The binder covered a largely helical patch on a LytR/AlgR family response regulator transcription factor from Alteromonadales, where nonpolar side chains lay among lysines and polar loops.

Target sequence: MLNTIIVDDEPLAHDVILHHLSAHKDINISGQYLNAKDALCALATSSIDLLFLDINMPELSGIALLKVLANRPQVIIISAYQEYALAGFELDVTDYLLKPVSAQRLEQALNKVRKKENT

Starting 64-residue minibinder: SPYIERETRKMIREVRGKLSRLLSILEKLLELVENGEISERTAMILLNINRGITKMVVKAYENQ

Folding the sequences together gives this model.
């Protein structure tokens, strides 16, 4: 069971991710946040195994959020913009997905998460 | 009672764990500032967020 949060300032993006995740019973959604502040609060106060993270958010970017985490969860970035892929790679995120997210692409990303959890 | 003492120790470990994660965030923020990897504006936003979360954690345990 992977304790998972979704962080995206667009409510419809949460619905898309949740729809795809309904097929994956090892994923427990413990929180959904519309901004980096509330996400950081959750990450600081609870054990989170998997983070779905949009980069482009008001006030505080997802990249800045990732940079301040010392013992962070596995991260799947979900973004409308290809330009952050290098930053994601440099921060050693598990996968980087372009919106719109397909069920197949999300499953591939989860398989990378599962592989790291088993090593 | 021994089980009450176990619950108290569990609570102390949980608080320590949360405060330790908050300290780690602050240490990472200082590193980013010192290395010039983060703007002063972004650093102040993160510092204020970290301070607010720390106050919330402390207040939650004061009310128990």
């Amino acid at each position: 069971m992977l304790n998972t949060i979704i962080v995206d300032d667009e409510p419809l993006a949460h619905d898309v991710i949740l729809h795809h995740l309904s097929a994956h019973k090892d994923i427990n959604i413990s929180g959904q946040y519309l901004n980096a502040k509330d996400a950081l609060c959750a990450l600081a106060t609870s054990s989170i195994d998997l983070l779905f993270l949009d980069i482009n958010m008001p006030e505080l970017s997802g990249i800045a959020l990732l940079k301040v985490l010392a013992n962070r969860p596995q991260v799947i970035i979900i973004s409308a913009y290809q330009e952050y892929a290098l930053a994601g790679f440099e921060l050693d995120v598990t996968d980087y997905l372009l919106k719109p997210v397909s069920a197949q692409r999300l499953e591939q990303a989860l398989n990378k998460v599962r592989k790291k959890e088993n090593t | 009672s021994p089980y009450i003492e176990r619950e108290t120790r569990k609570m102390i470990r949980e608080v320590r764990g949360k405060l330790s994660r908050l300290l780690s965030i602050l240490e990472k923020l200082l590193e980013l500032v010192e290395n010039g990897e983060i703007s002063e504006r972004t650093a102040m936003i993160l510092l204020n967020i970290n301070r607010g979360i720390t106050k919330m954690v402390v207040k939650a345990y004061e009310n128990q």

Every structure and binding effect here was predicted by computation, and none was measured. Each mutant changed one binder residue and was compared with the baseline, the best design up to that point.

## Ile49 to Phe

The Ile49 to Phe mutant was predicted to have much lower affinity. In the binder's third helix, Ile49 had rested against the target's Lys37 and Leu40. With Phe, no reliable complex emerged, perhaps because the rigid ring could not fit where the smaller, branched chain had.

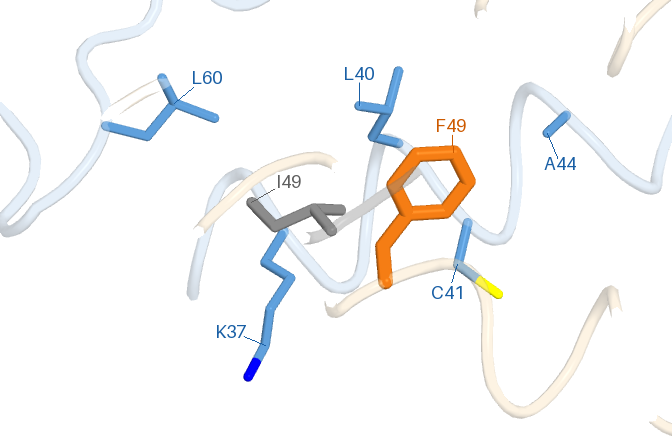
Ile49 to Phe near the target's Lys37, Leu40 and Cys41, with the old side chain gray, the new one orange and target residues blue. In every panel, a dashed line is a polar contact in that particular model; the description keeps to bonds found in a majority of the models.

## Ile25 to Ala

Following Ile25 to Ala, predicted binding fell sharply. From the second helix, Ile25 had bridged the target's Leu40 and Val68. The mutant could not be placed with confidence, and a lone methyl group was probably too small to cover both nonpolar residues.

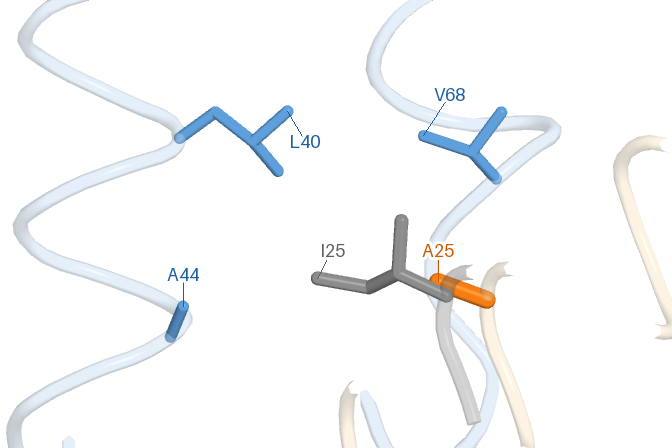
Ile25 to Ala, overlaid on the earlier design's pose, with the target's Leu40, Ala44 and Val68.

## Leu46 to Tyr

For Leu46 to Tyr, the computed verdict was a badly impaired binder. Leu46, in the third helix, had nestled against the target's Leu60 and Val68. The mutant's placement was uncertain, suggesting that this greasy spot could not accommodate a large ring with a polar tip.

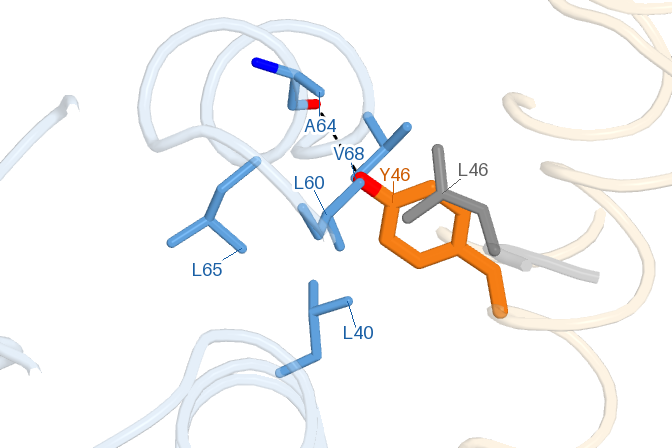
Leu46 to Tyr beside the target's Leu60, Ala64 and Val68.

## Arg21 to Lys

Changing Arg21 to Lys greatly lowered the expected affinity. This second-helix arginine had lain against the target's Ala44 and hydrogen-bonded to its backbone. Lysine kept the charge but gave no dependable binding arrangement, so arginine's reach and flat, multi-donor head probably mattered.

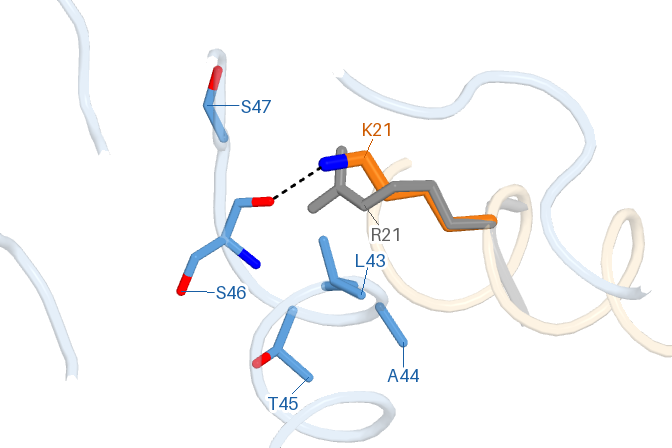
Arg21 to Lys near the target's Ala44, Thr45 and Ser46.

## Thr42 to Asp

After Thr42 to Asp, modelled binding was enhanced. In the third helix, Thr42 had only grazed the target's Leu60 and Ala64. Asp settled against Leu60, and the binder's neighbouring Arg41 gained a hydrogen bond to the backbone of the target's Glu59. Removing threonine's branch may have let this part of the helix seat more closely. The mutant became the baseline.

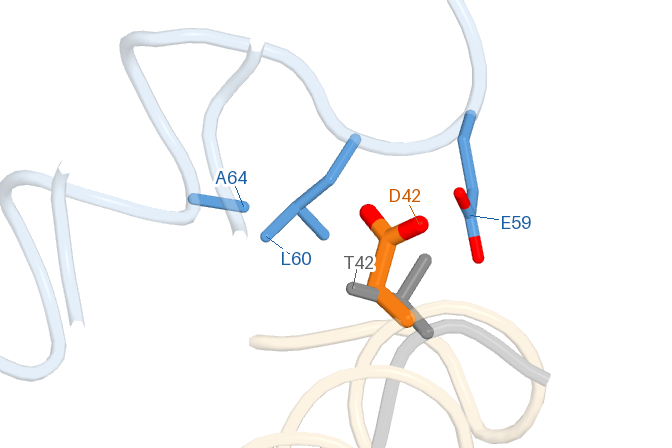
Thr42 to Asp with the target's Glu59, Leu60 and Ala64.

## Glu5 to Ile

Glu5 to Ile yielded a far poorer binder in the prediction. Neither side chain at this first-helix position touched the target consistently. The binder's Arg21 and Ile25 even gained contacts around the target's Ala44 to Ser46, so the contacts did not explain the loss. The baseline kept Glu5.

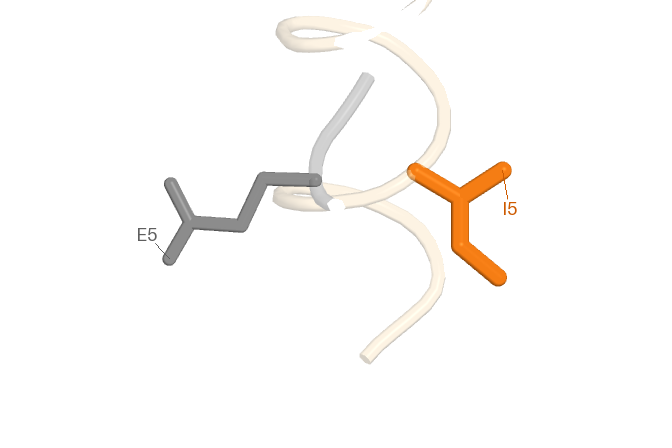
Glu5 to Ile, with no target residue near enough to draw.

## Lys28 to Asp

The Lys28 to Asp mutation was computed to lower affinity severely. Lys28, in the second helix, had leaned on the target's Val68, presumably through its hydrocarbon stem. The mutant had no trustworthy placement. Aspartate lacks that stem and reverses the charge, and either difference could have been responsible.

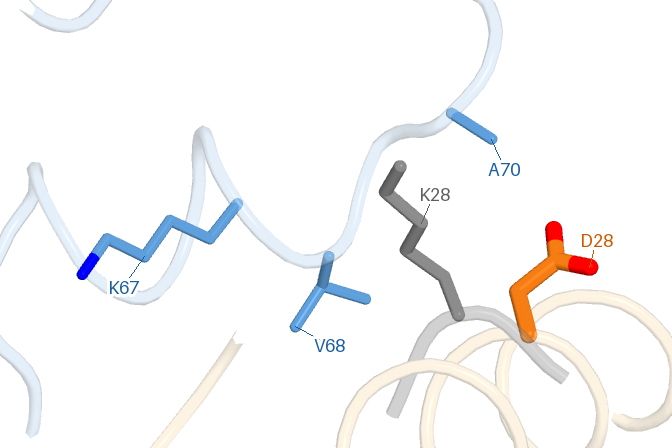
Lys28 to Asp near the target's Lys67, Val68 and Ala70.

## Ile45 to Tyr

With Ile45 changed to Tyr, predicted binding was reduced. Ile45 had met the target's Leu60 from the third helix. Tyrosine kept that contact, and also touched and hydrogen-bonded to the target's Glu59, but the binder's Arg41 lost its bond to the Glu59 backbone. The new hydrogen bond apparently came at too high a price, and Ile45 stayed.

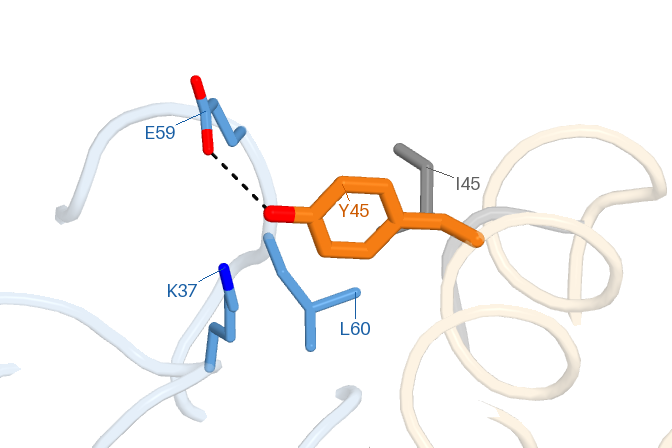
Ile45 to Tyr with the target's Lys37, Glu59 and Leu60.

## Ser20 to Pro

The prediction for Ser20 to Pro was an improved binder. Neither residue, at the start of the second helix, made lasting contact with the target. Next door, however, the binder's Arg21 gained contacts with the target's Ser46 and Ser47, including a hydrogen bond to the Ser46 backbone, while the binder's Lys18 left the target's Thr45. Proline often suits a helix's first turn and may have helped position the arginine. It was carried forward.

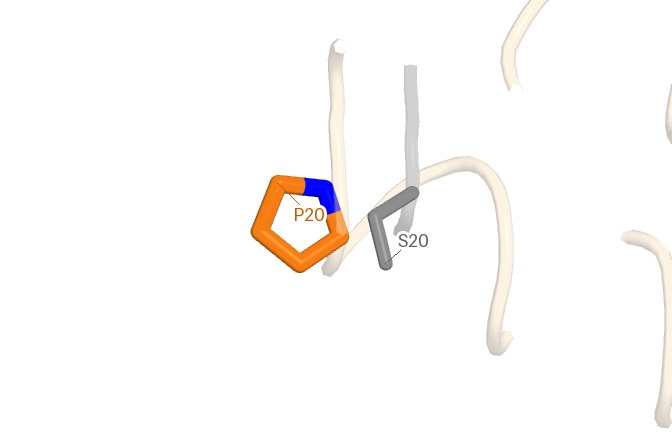
Ser20 to Pro, with no target residue close enough to show.

## Leu19 to Ser

The Leu19 to Ser mutant had higher predicted affinity. Leu19, in the loop before the second helix, had no persistent target contact, and serine merely brushed the target's Ala44. That explained little, although serine just ahead of proline can cap a helix and may have steadied this one. Ser19 joined Asp42 and Pro20 in the baseline.

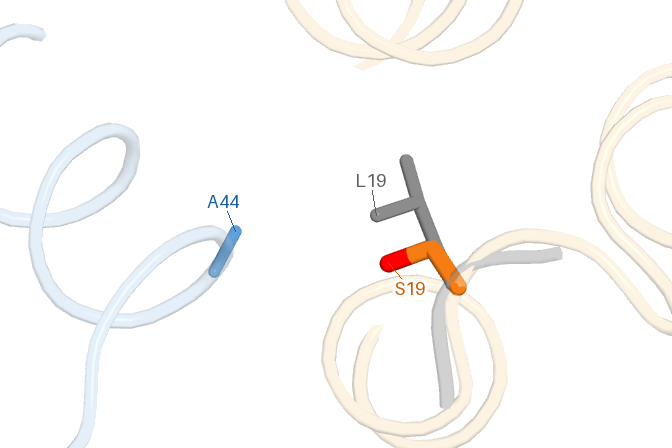
Ser replacing Leu19 near the target's Ala44.

## Asp42 to Ser

Following Asp42 to Ser, computed binding was essentially unaltered. Asp42 by now rested on the target's Leu60 and Ala64, whereas serine only skimmed them. The earlier gain therefore seemed to need neither negative charge nor close packing here, and may have come from losing threonine's branch. Asp42 was retained.

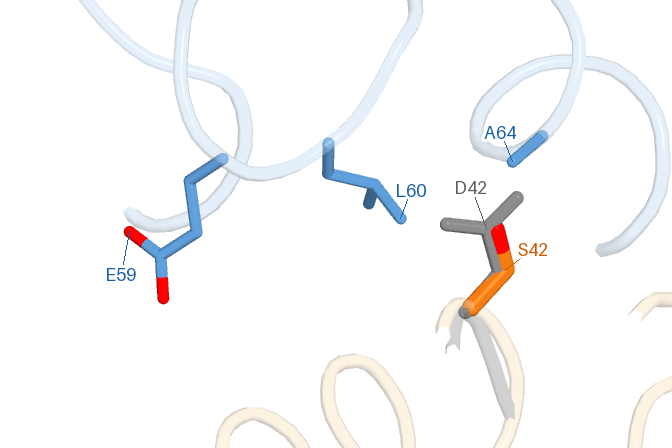
Asp42 to Ser beside the target's Glu59, Leu60 and Ala64.

## Asn50 to Leu

Asn50 to Leu gave a roughly equivalent binder in the model. This third-helix asparagine had scarcely reached the target's Leu40, and leucine made firmer contact. The binder's Ile25, Ile49 and Ile53 already covered Leu40, which may be why another nonpolar partner added little. The baseline stood.

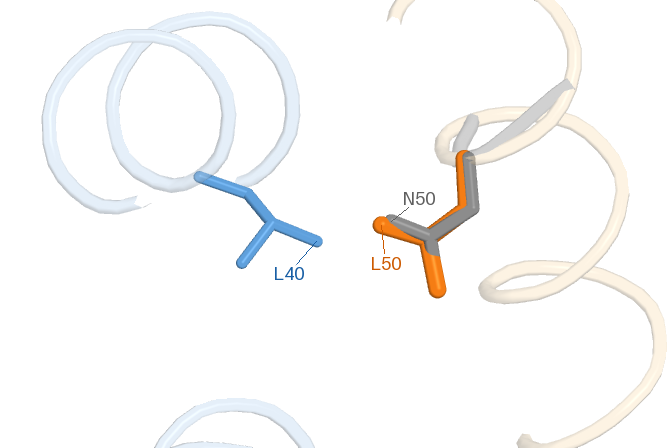
Asn50 to Leu next to the target's Leu40.

## Leu32 to Glu

The Leu32 to Glu mutation was predicted to preserve affinity. In the second helix, Leu32 had touched the target's Lys67 and Val68. Glutamate kept only Lys67, which the binder's Lys28 now also reached. No salt bridge appeared, but the nearby positive charge may have made an acid tolerable. Leu32 remained.

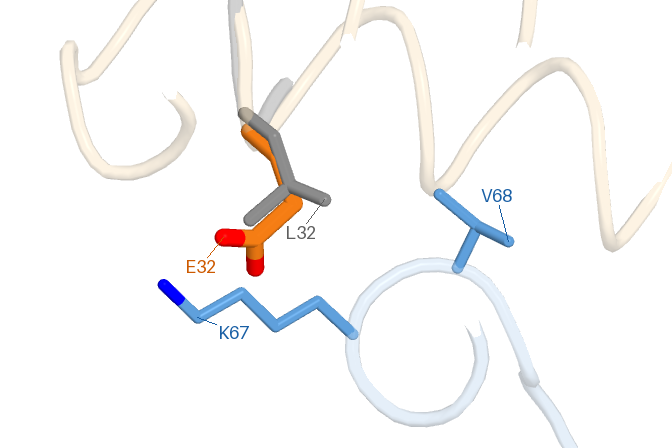
Leu32 to Glu with the target's Lys67 and Val68.

## Leu22 to Phe

After Leu22 to Phe, expected binding stayed about level. Both side chains reached from the second helix to the target's Ala44. There seemed to be room for a ring, but it found no additional partner, and the baseline kept Leu22.

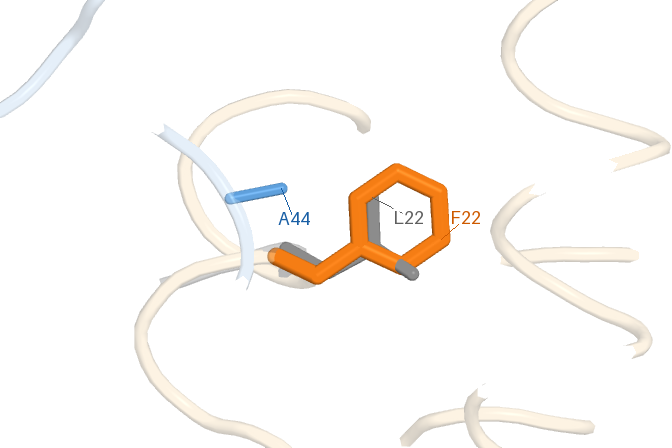
Leu22 to Phe beside the target's Ala44.

## Ile53 to Tyr

For Ile53 to Tyr, the modelled result was a much weaker binder. Ile53, in the third helix, had covered the target's Leu40 and Cys41. Tyrosine kept Cys41 and hydrogen-bonded to the backbone of the target's Lys37, but left Leu40. The binder's Leu22, Leu29 and Ile49 also lost contact with the target's Ala44, Val68 and Leu40, respectively, although its Arg21 reached the target's Thr45. The ring probably disturbed packing across the interface, and it was not kept.

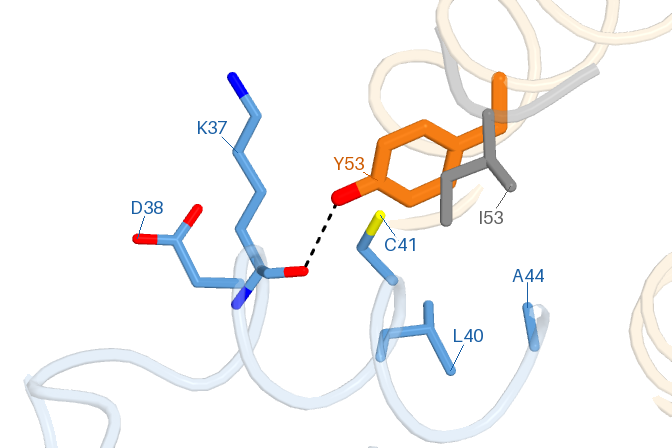
Ile53 to Tyr among the target's Lys37, Leu40 and Cys41.

## Ile49 to Lys

Changing Ile49 to Lys was predicted to lower affinity greatly. Lysine kept isoleucine's contacts with the target's Lys37 and Leu40 and added a salt bridge to its Asp38. The binder's Ile25 and Arg41 gained contacts too, while its Met56 lost the target's Cys41. Given the Phe result, this site seemed to prefer a compact nonpolar chain to either bulk or charge. Ile49 stayed.

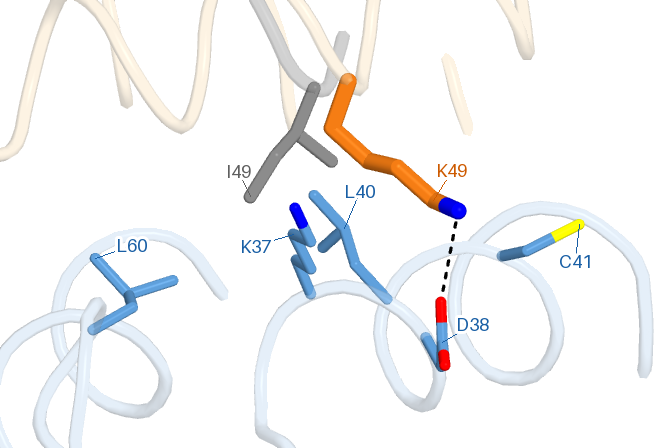
Ile49 to Lys with the target's Lys37, Asp38 and Leu40.

## What the target wanted

The best design combined Leu19 to Ser, Ser20 to Pro and Thr42 to Asp. It was predicted to bind far better than the start, with a confidently modelled interface.

Final sequence: SPYIERETRKMIREVRGKSPRLLSILEKLLELVENGEISERDAMILLNINRGITKMVVKAYENQ

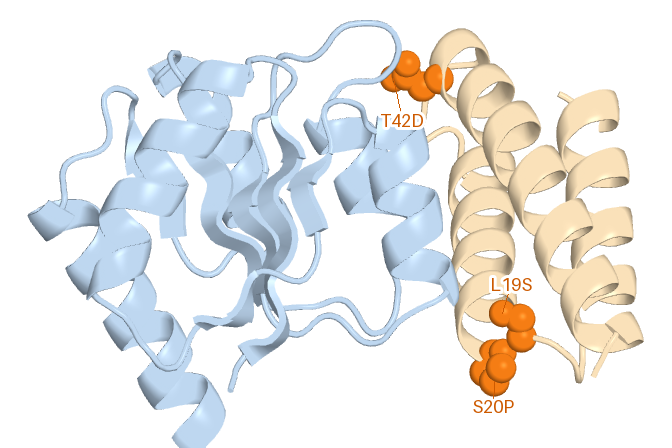
The whole final complex, with the target pale blue, the binder pale orange and the side chains that differ from the start as orange spheres.

The predictions favored branched aliphatic side chains at the centre: the binder's Ile25, Ile45, Leu46, Ile49 and Ile53, covering the target's Leu40, Cys41, Leu60 and Val68. Around them, they favored binder arginines hydrogen-bonding to target backbone, Arg21 at Ser46 and Arg41 at Glu59 (though Arg41 was never varied), and the long Lys28 against the target's Val68.

Small polar residues suited binder position 42, and Ser19 with Pro20 suited the entry to the second helix. Positions 22, 32 and 50 each tolerated the one alternative tried. The predictions argued against rings at 45, 46, 49 and 53, alanine at 25, lysine at 21 or 49, aspartate at 28 and isoleucine at the distant position 5. At the centre, they favored keeping a close nonpolar fit over adding a hydrogen bond or salt bridge.